The target is a thiol-disulfide isomerase/thioredoxin-like protein from Ignavibacteriota.

Target sequence: MENQSIISFDEFQKFVEANPSVCFYLSTPKCNVCKILKPKVVELIGTKFPQIRFVYVDLNEAKEIAGQLSVFAVPTILIYFDSKEVIRASRNISLEMLGEQIERYYQLMFE

Starting nanobody, numbered sequentially rather than by an antibody scheme: QVQLVESGGGLVQPGGSLRLSCAASGRTFSIASLYMMAWFRQAPGQGLEAVATIIIDSGSTYYADSVKGRFTISRDNSKNTLYLQMNSLRAEDTAVYYCAWRENVDAIDGYWGQGTLVTVSS

Modelled complex:
Amino acid sequence: MENQSIISFDEFQKFVEANPSVCFYLSTPKCNVCKILKPKVVELIGTKFPQIRFVYVDLNEAKEIAGQLSVFAVPTILIYFDSKEVIRASRNISLEMLGEQIERYYQLMFE
Amino acid sequence: QVQLVESGGGLVQPGGSLRLSCAASGRTFSIASLYMMAWFRQAPGQGLEAVATIIIDSGSTYYADSVKGRFTISRDNSKNTLYLQMNSLRAEDTAVYYCAWRENVDAIDGYWGQGTLVTVSS
């Protein structure tokens, strides 16, 4: 599990291109809801979807990414499969629903 | 309470132009101090699509591929107004257009307008 700091959109694009599947957790250090949710998402990905790379993005440092992806809420979770955004979840995120959505793509790609 | 109001929508023929405006009503803060502003659109039966975004402190702009070269996002700080210039309009640009303002990077959500309808039809 890699704790990569991705700040520029070029870095973001290279990471998407280099990995079959990625979960981006878009957050800020001052977002209390984000701090509570993050470990639960990490656990979901790590236990059920271990081939998905988890990446934390600090939008304070990555303003270009926020602009390019039009991120207007935190937390925002973006799931990429085969270099394409297939899931976008914001605000009041249900981990059960997220897991069900991810499973459909995960099975197609890895199983 | 801040409410955003879009204007400038309407019926236009393919190839035509419209300029959308977005301003706050009631008590407001300066748009020069916002983190970012954007235009979104929603066609009937579709989800929201981000159209154009501007980051306030850098002035950097970003556009959906479907509108690059045709649409321009801009702002006028003295009028506290966000704009979307839409040129070379196509039928697929038909949608309700919403403006959104995000006060700071830590805000859980932004401020949203109620939308203005743009119809592109012969």
């Amino acid at each position: 599990m890699e704790n990569q700091s991705i700040i520029s959109f070029d870095e973001f694009q290279k990471f998407v291109e280099a990995n079959p599947s990625v979960c981006f957790y878009l957050s800020t250090p001052k977002c209390n809801v984000c701090k509570i949710l993050k470990p639960k998402v990490v656990e979901l990905i790590g236990t059920k979807f271990p081939q998905i790379r988890f990446v934390y993005v600090d939008l304070n440092e990555a303003k270009e990414i926020a602009g390019q992806l039009s991120v207007f809420a935190v937390p925002t979770i973006l799931i990429y499969f085969d270099s394409k955004e297939v899931i976008r979840a914001s605000r009041n995120i249900s981990l059960e629903m997220l897991g069900e959505q991810i499973e459909r793509y995960y099975q197609l790609m890895f199983e | 309470q801040v409410q955003l109001v879009e204007s400038g929508g309407g019926l236009v023929q393919p190839g035509g132009s419209l300029r959308l405006s977005c301003a706050a009503s009631g008590r407001t803060f300066s748009i020069a101090s916002l983190y970012m502003m954007a235009w979104f659109r929603q066609a009937p039966g579709q989800g929201l699509e981000a159209v154009a975004t501007i980051i306030i402190d850098s002035g950097s702009t970003y556009y959906a591929d479907s509108v690059k070269g045709r649409f321009t996002i801009s702002r006028d700080n003295s009028k506290n107004t966000l704009y979307l210039q839409m040129n070379s309009l196509r039928a697929e640009d038909t949608a309700v257009y919403y403006c959104a303002w995000r006060e700071n990077v830590d805000a859980i959500d932004g401020y949203w307008g109620q939308g203005t309808l743009v119809t592109v039809s012969s």

All structures and binding outcomes here are computed predictions, with no affinity measurements behind them.

Round 1 makes two substitutions in the binder's CDR3, R102Y and G110Q. Arg102 hydrogen-bonds to the backbone of target Val71 and lies against Phe72 and Ala73, while Gly110 only grazes Phe72. With this pair on the binder, predicted binding is down versus the start, which remains the working design. The variant has no reliable placement on the target. Crowding around Phe72 is plausible, but either change could be responsible.

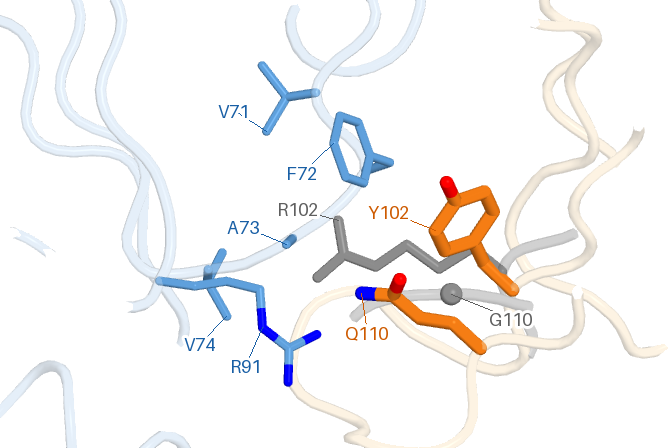
R102Y and G110Q beside target Val71, Phe72, Ala73, Val74 and Arg91, with old side chains gray, new ones orange and target residues blue. Only one of the repeated predictions is pictured each time, with dashes for its possible hydrogen bonds; the text goes by what most predictions agree on, which may be fewer bonds.

Round 2 combines D57Q in CDR2 with G110A. Asp57 forms a salt bridge with target Lys63, and Gly110 brushes target Phe72. The model reports improved binding, so this becomes the working design. Gln57 makes no lasting contact, but Ala110 rests against Phe72 and forms a backbone-to-backbone hydrogen bond with it. Elsewhere, binder Tyr35 gains a hydrogen bond to the Lys63 backbone, Ser58 and Tyr62 gain bonds to target Glu64, and Thr53 loses its bond to target Ser70. Alanine may steady the loop while adding a little nonpolar surface, though the two substitutions cannot be separated.

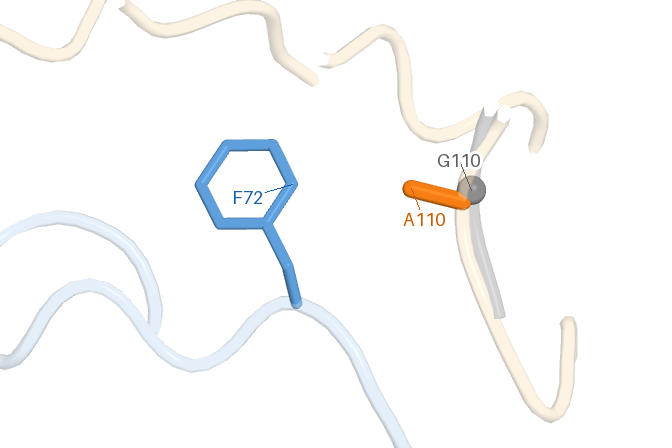
G110A beside target Phe72.

Round 3 tries T53F in CDR2 and I108N in CDR3. Thr53 sits against target Gly67 and Phe72, and Ile108 pairs its backbone with that of target Val74. As modeled, the combination appears to impair binding severely. No dependable complex emerges. Phenylalanine may be too large for the space by Gly67, or asparagine may unsettle the backbone pairing.

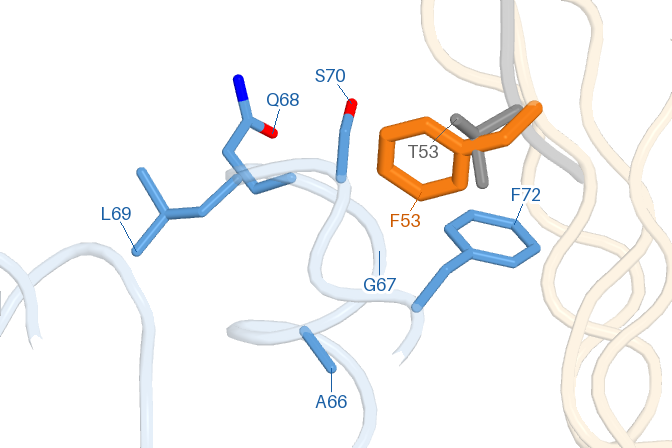
T53F overlaid on the working design's pose, near target Ala66, Gly67, Ser70 and Phe72.

Round 4 pairs Y35E in CDR1 with A100Y in CDR3. Tyr35 lies along target Lys63 and hydrogen-bonds to its backbone, while Ala100 touches target Phe72. Predicted binding is far down versus the working design. The binding geometry is uncertain, so it is only an inference that tyrosine overfills the space alanine occupies.

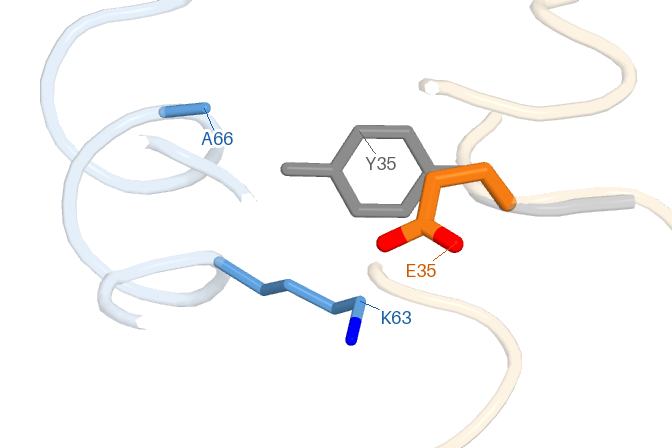
Y35E overlaid on the working design's pose, near target Lys63 and Ala66.

Round 5 makes R102K alone. Arg102 still bonds to the backbone of target Val71 and contacts Phe72 and Ala73. The model's output is greatly improved binding, and the substitution is carried forward. Lys102 stays against Phe72 and now hydrogen-bonds to that residue's backbone. The positive charge is preserved, so the likely advantage is fit: a slim, flexible lysine may reach a backbone carbonyl here more comfortably than arginine's broad guanidinium group.

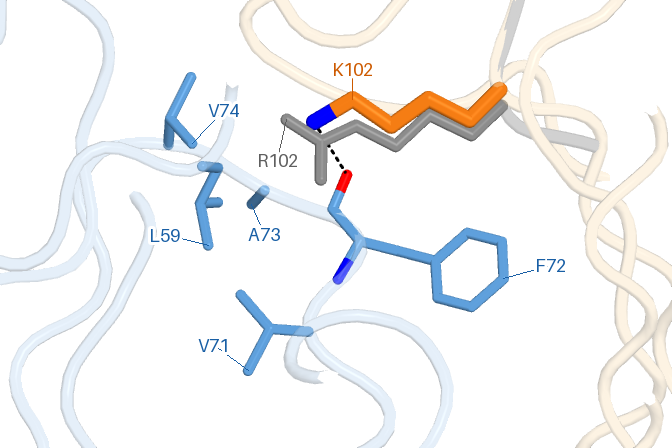
R102K among target Leu59, Val71, Phe72, Ala73 and Val74.

Round 6 brings A100I and D109W into CDR3. Ala100 contacts target Phe72, and Asp109 lies against target Arg91 in a salt bridge. Modeling suggests that the pair badly impairs binding. The nanobody finds no well-defined position. Extra bulk beside Phe72 and the loss of charge pairing are both reasonable suspects.

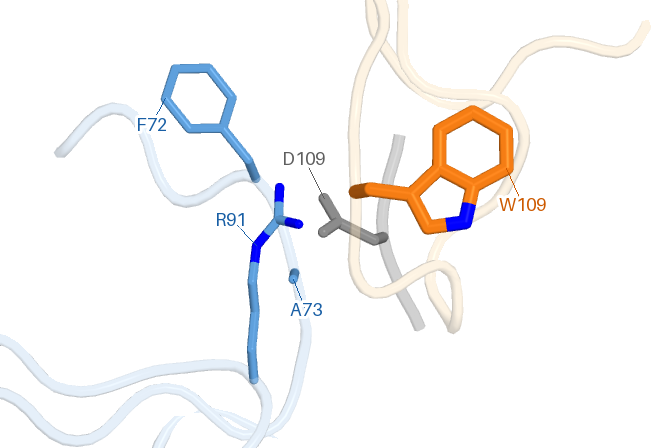
D109W near target Phe72, Ala73 and Arg91.

Round 7 tests Y35E by itself, replacing the tyrosine that contacts target Lys63 and bonds to its backbone. Computed binding is down versus the working design. Glu35 does form a salt bridge with Lys63, and binder Tyr62 and Val105 pick up packing against target Glu64 and Thr28, respectively. However, binder Ser58, Ser60 and Tyr62 all lose their hydrogen bonds to Glu64. The new charge pair apparently cannot repay the loss of the ring and that network.

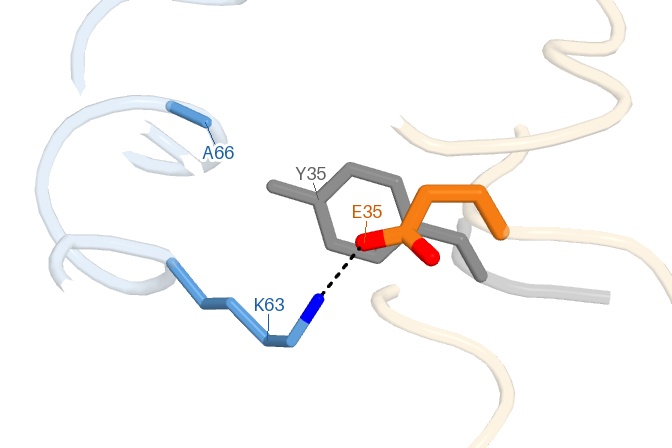
Y35E beside target Lys63 and Ala66.

Round 8 changes CDR3 neighbors with V105G and D106L. Val105 nestles against target Leu59, Asn60 and Lys63, while Asp106 hydrogen-bonds to target Thr28 and touches Lys30. The model returns heavily impaired binding. It gives no trustworthy contacts to inspect, but glycine removes packing surface and leucine's side chain cannot hydrogen-bond, so both could contribute.

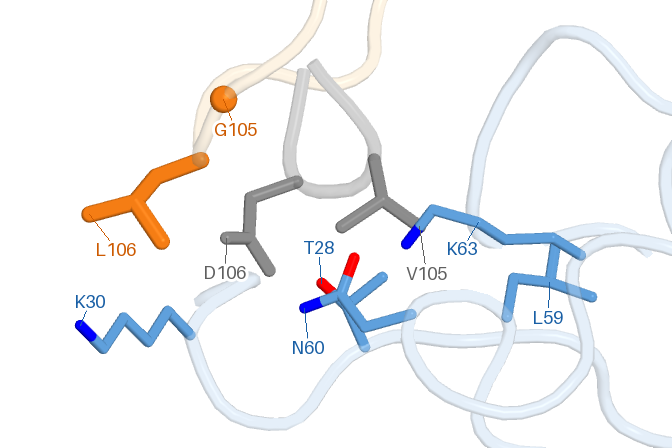
V105G and D106L near target Thr28, Lys30, Leu59, Asn60 and Lys63.

Round 9 combines F29L in CDR1 with Y62H in CDR2. Phe29 has no consistent target contact, whereas Tyr62 hydrogen-bonds to Glu64 and leans on Gly67 and Gln68 in the target's helix. In the model this appears to enhance binding, and both substitutions join the working design. Leu29 also stays out of steady contact, while His62 touches Gln68 and bonds to its backbone. The smaller ring may suit this part of the helix, although an indirect effect of Leu29 remains possible.

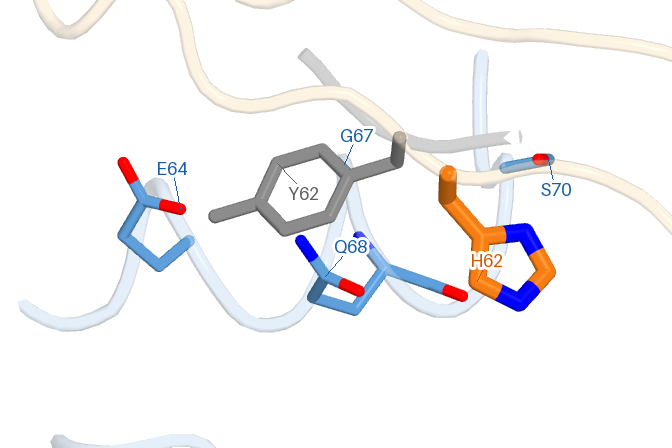
Y62H beside target Glu64, Gly67, Gln68 and Ser70.

Round 10 tries M36N in CDR1 with D106T. Met36 lies against target Ala66 and Phe72. Asp106 now hydrogen-bonds to target Thr28 and Asn60, as well as touching Lys30. Expected binding drops sharply against the working design. No convincing bound arrangement is found. Asparagine gives up nonpolar surface and threonine gives up the carboxylate, and this round cannot apportion the cost.

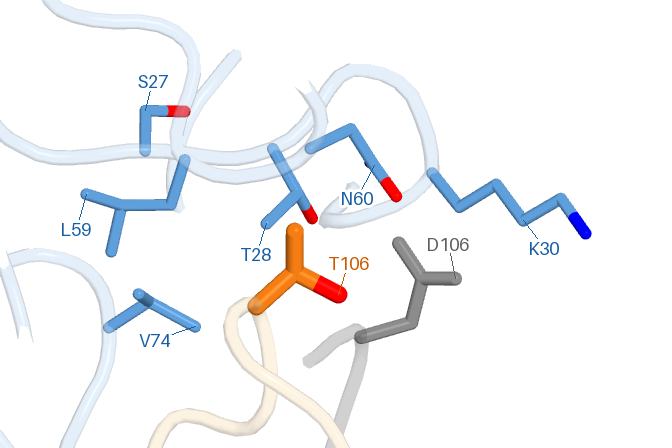
D106T overlaid on the working design's pose, near target Thr28, Lys30 and Asn60.

Round 11 pairs M36R with S60T in CDR2. Met36 contacts target Ala66 and Phe72, and Ser60 hydrogen-bonds to target Glu64. The prediction comes back as much weaker binding. The interface is unresolved. A charge in methionine's nonpolar surroundings seems the likelier problem, but threonine's added methyl is not tested separately.

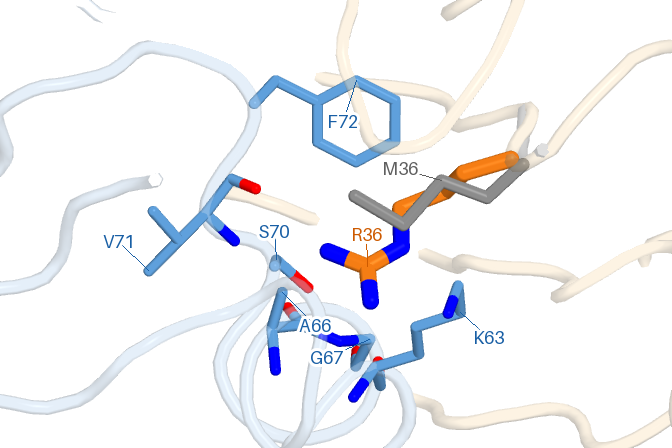
M36R overlaid on the working design's pose, near target Lys63, Ala66, Val71 and Phe72.

Round 12 puts M36N together with I108E. Met36 has the same partners, and Ile108 touches target Cys31 while pairing backbones with Val74. The modeled variant appears to bind far less well. It cannot be placed with any certainty. Both substitutions swap a hydrophobic side chain for a polar one, which would probably be costly to bury.

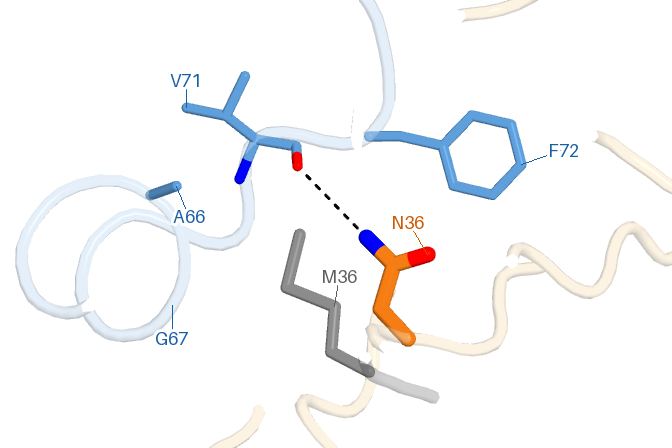
M36N beside target Ala66, Gly67, Val71 and Phe72.

Round 13 makes T61N in CDR2 and K102Y. Thr61 only skims target Gln68, while Lys102 contacts target Phe72 and bonds to its backbone. Predicted binding falls well below that of the working design. There is no settled binding mode. Tyrosine at 102 also features in round 1, which casts suspicion on it, though it has a companion substitution both times.

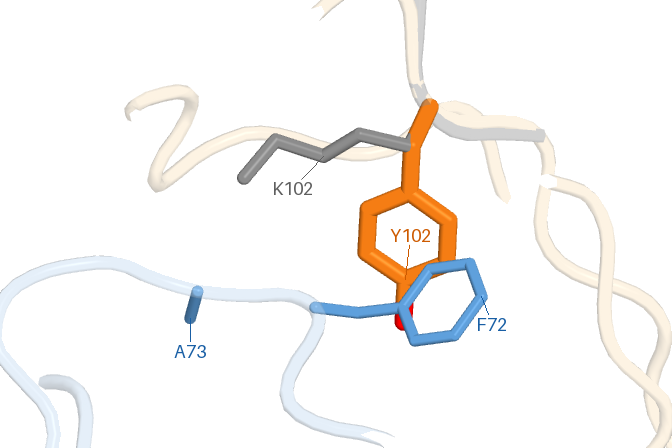
K102Y overlaid on the working design's pose, near target Phe72 and Ala73.

Round 14 tests D109V alone. Asp109 touches target Ala73 and forms the salt bridge with Arg91. The model reports a large loss of binding. Val109 still reaches Arg91 but cannot pair with its charge. Binder Ile108 also loses contact with target Cys31, while His62 gains a hydrogen bond to target Gln68. Simple packing against the arginine seems a poor replacement for the salt bridge.

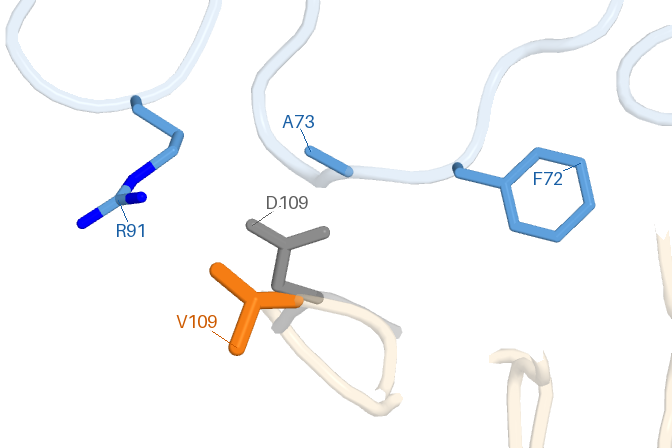
D109V near target Phe72, Ala73 and Arg91.

Round 15 isolates M36N, replacing the methionine that rests on target Ala66 and Phe72. As modeled, it appears to impair binding greatly. No reliable complex forms, so this substitution is damaging even without its partners from rounds 10 and 12. Asparagine is probably too short and polar to cover that hydrophobic patch.

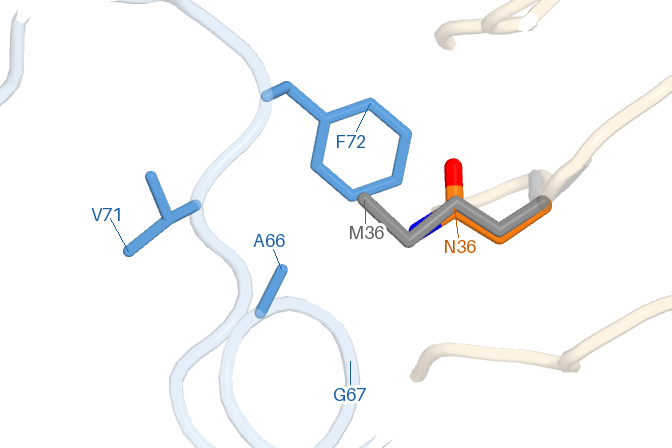
M36N overlaid on the working design's pose, near target Ala66, Gly67, Val71 and Phe72.

Round 16 makes Y35F, removing the hydroxyl from the tyrosine that lies along target Lys63 and bonds to its backbone. Predicted binding is roughly flat, and the working design keeps Tyr35. Phe35 loses the hydrogen bond but contacts target Lys63 and Ala66. Together with round 7, this suggests the ring matters more than the hydroxyl.

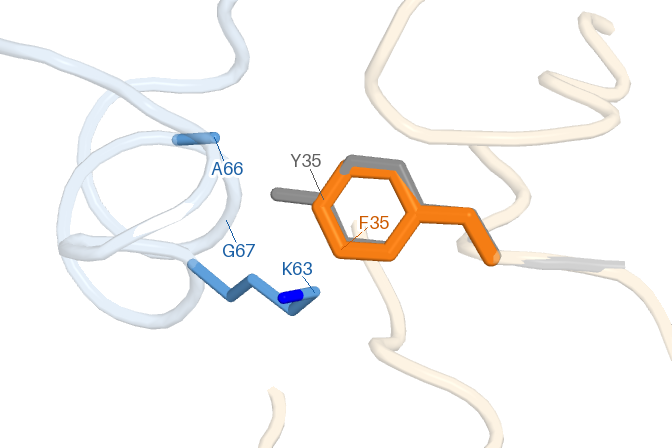
Y35F beside target Lys63, Ala66 and Gly67.

Round 17 combines Y35W with I55Y in CDR2. Tyr35 engages target Lys63 as before, and Ile55 sits on target Glu64 and Gly67. The computed result is severely impaired binding. The nanobody's position is left in doubt. Both replacements are larger, and either might hold it away from the helix.

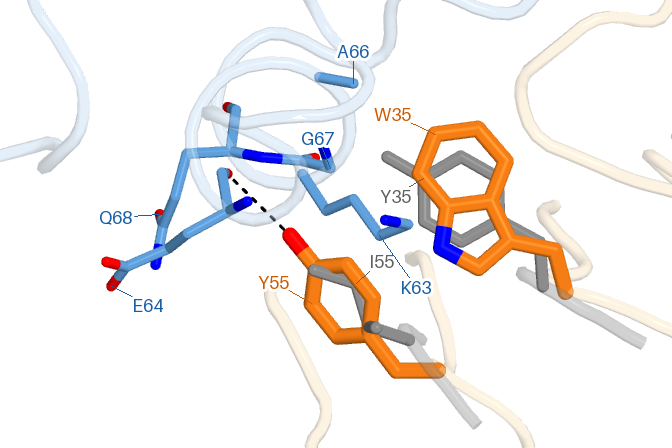
Y35W and I55Y near target Lys63, Glu64, Ala66, Gly67 and Gln68.

Round 18 pairs Y35F with K102L. Tyr35 and Lys102 contact target Lys63 and Phe72, respectively, each bonding to its partner's backbone. In the model, the pair appears to weaken binding greatly. Phe35 packs as in round 16, and Leu102 touches Phe72 without the hydrogen bond. Binder His62 gains contact with target Gly67, but Val105 and Ile108 lose target Lys63 and Cys31, and Asp106 loses its bond to target Asn60. Since Y35F alone is about neutral, K102L is the likely cause, perhaps because lysine's amine helps anchor CDR3.

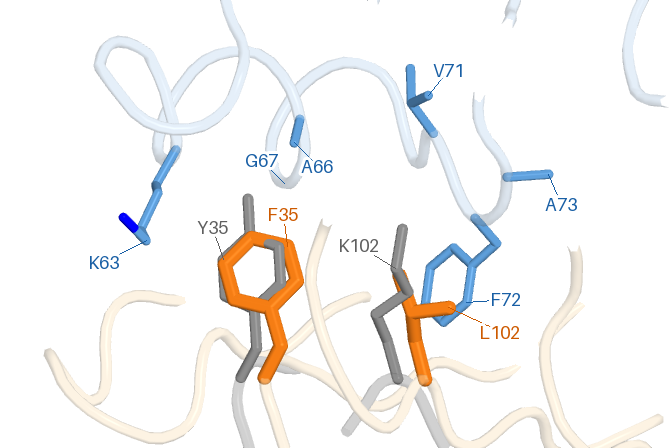
Y35F and K102L near target Lys63, Ala66, Val71, Phe72 and Ala73.

The best design overall is the one from round 9, carrying F29L, D57Q, Y62H, R102K and G110A. It is predicted to bind far better than the start, with a confidently modeled interface.

Final sequence: QVQLVESGGGLVQPGGSLRLSCAASGRTLSIASLYMMAWFRQAPGQGLEAVATIIIQSGSTHYADSVKGRFTISRDNSKNTLYLQMNSLRAEDTAVYYCAWKENVDAIDAYWGQGTLVTVSS

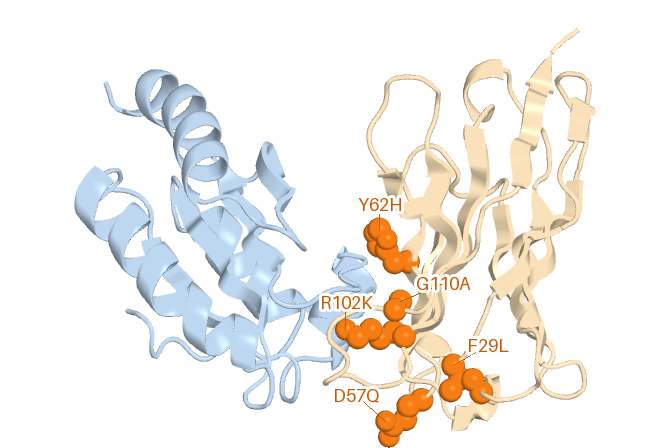
The whole final complex, with the target pale blue, the binder pale orange and side chains that differ from the start as orange spheres.

The predictions favor a binder that closely surrounds target Phe72, here with Met36, Ala38, Phe40, Thr53, Ala100, Lys102 and Ala110. The clearest preferences are for nonpolar methionine at 36, lysine at 102 to reach the Phe72 backbone, and an acidic residue at 109 facing target Arg91. Small side chains at 53, 100 and 110 also look preferable, as do hydrophobic ones at 105 and 108 and aspartate at 106, though that evidence comes only from paired substitutions.

Along the target's helix, the predictions favor tyrosine or phenylalanine at binder position 35, hydrogen bonds from Ser58 and Ser60 to target Glu64, and possibly histidine at 62. They argue against making position 36 polar, replacing the charges at 102 or 109 with hydrocarbon, or trading the ring at 35 for a salt bridge. More tentatively, they discourage added bulk against either Phe72 or the helix.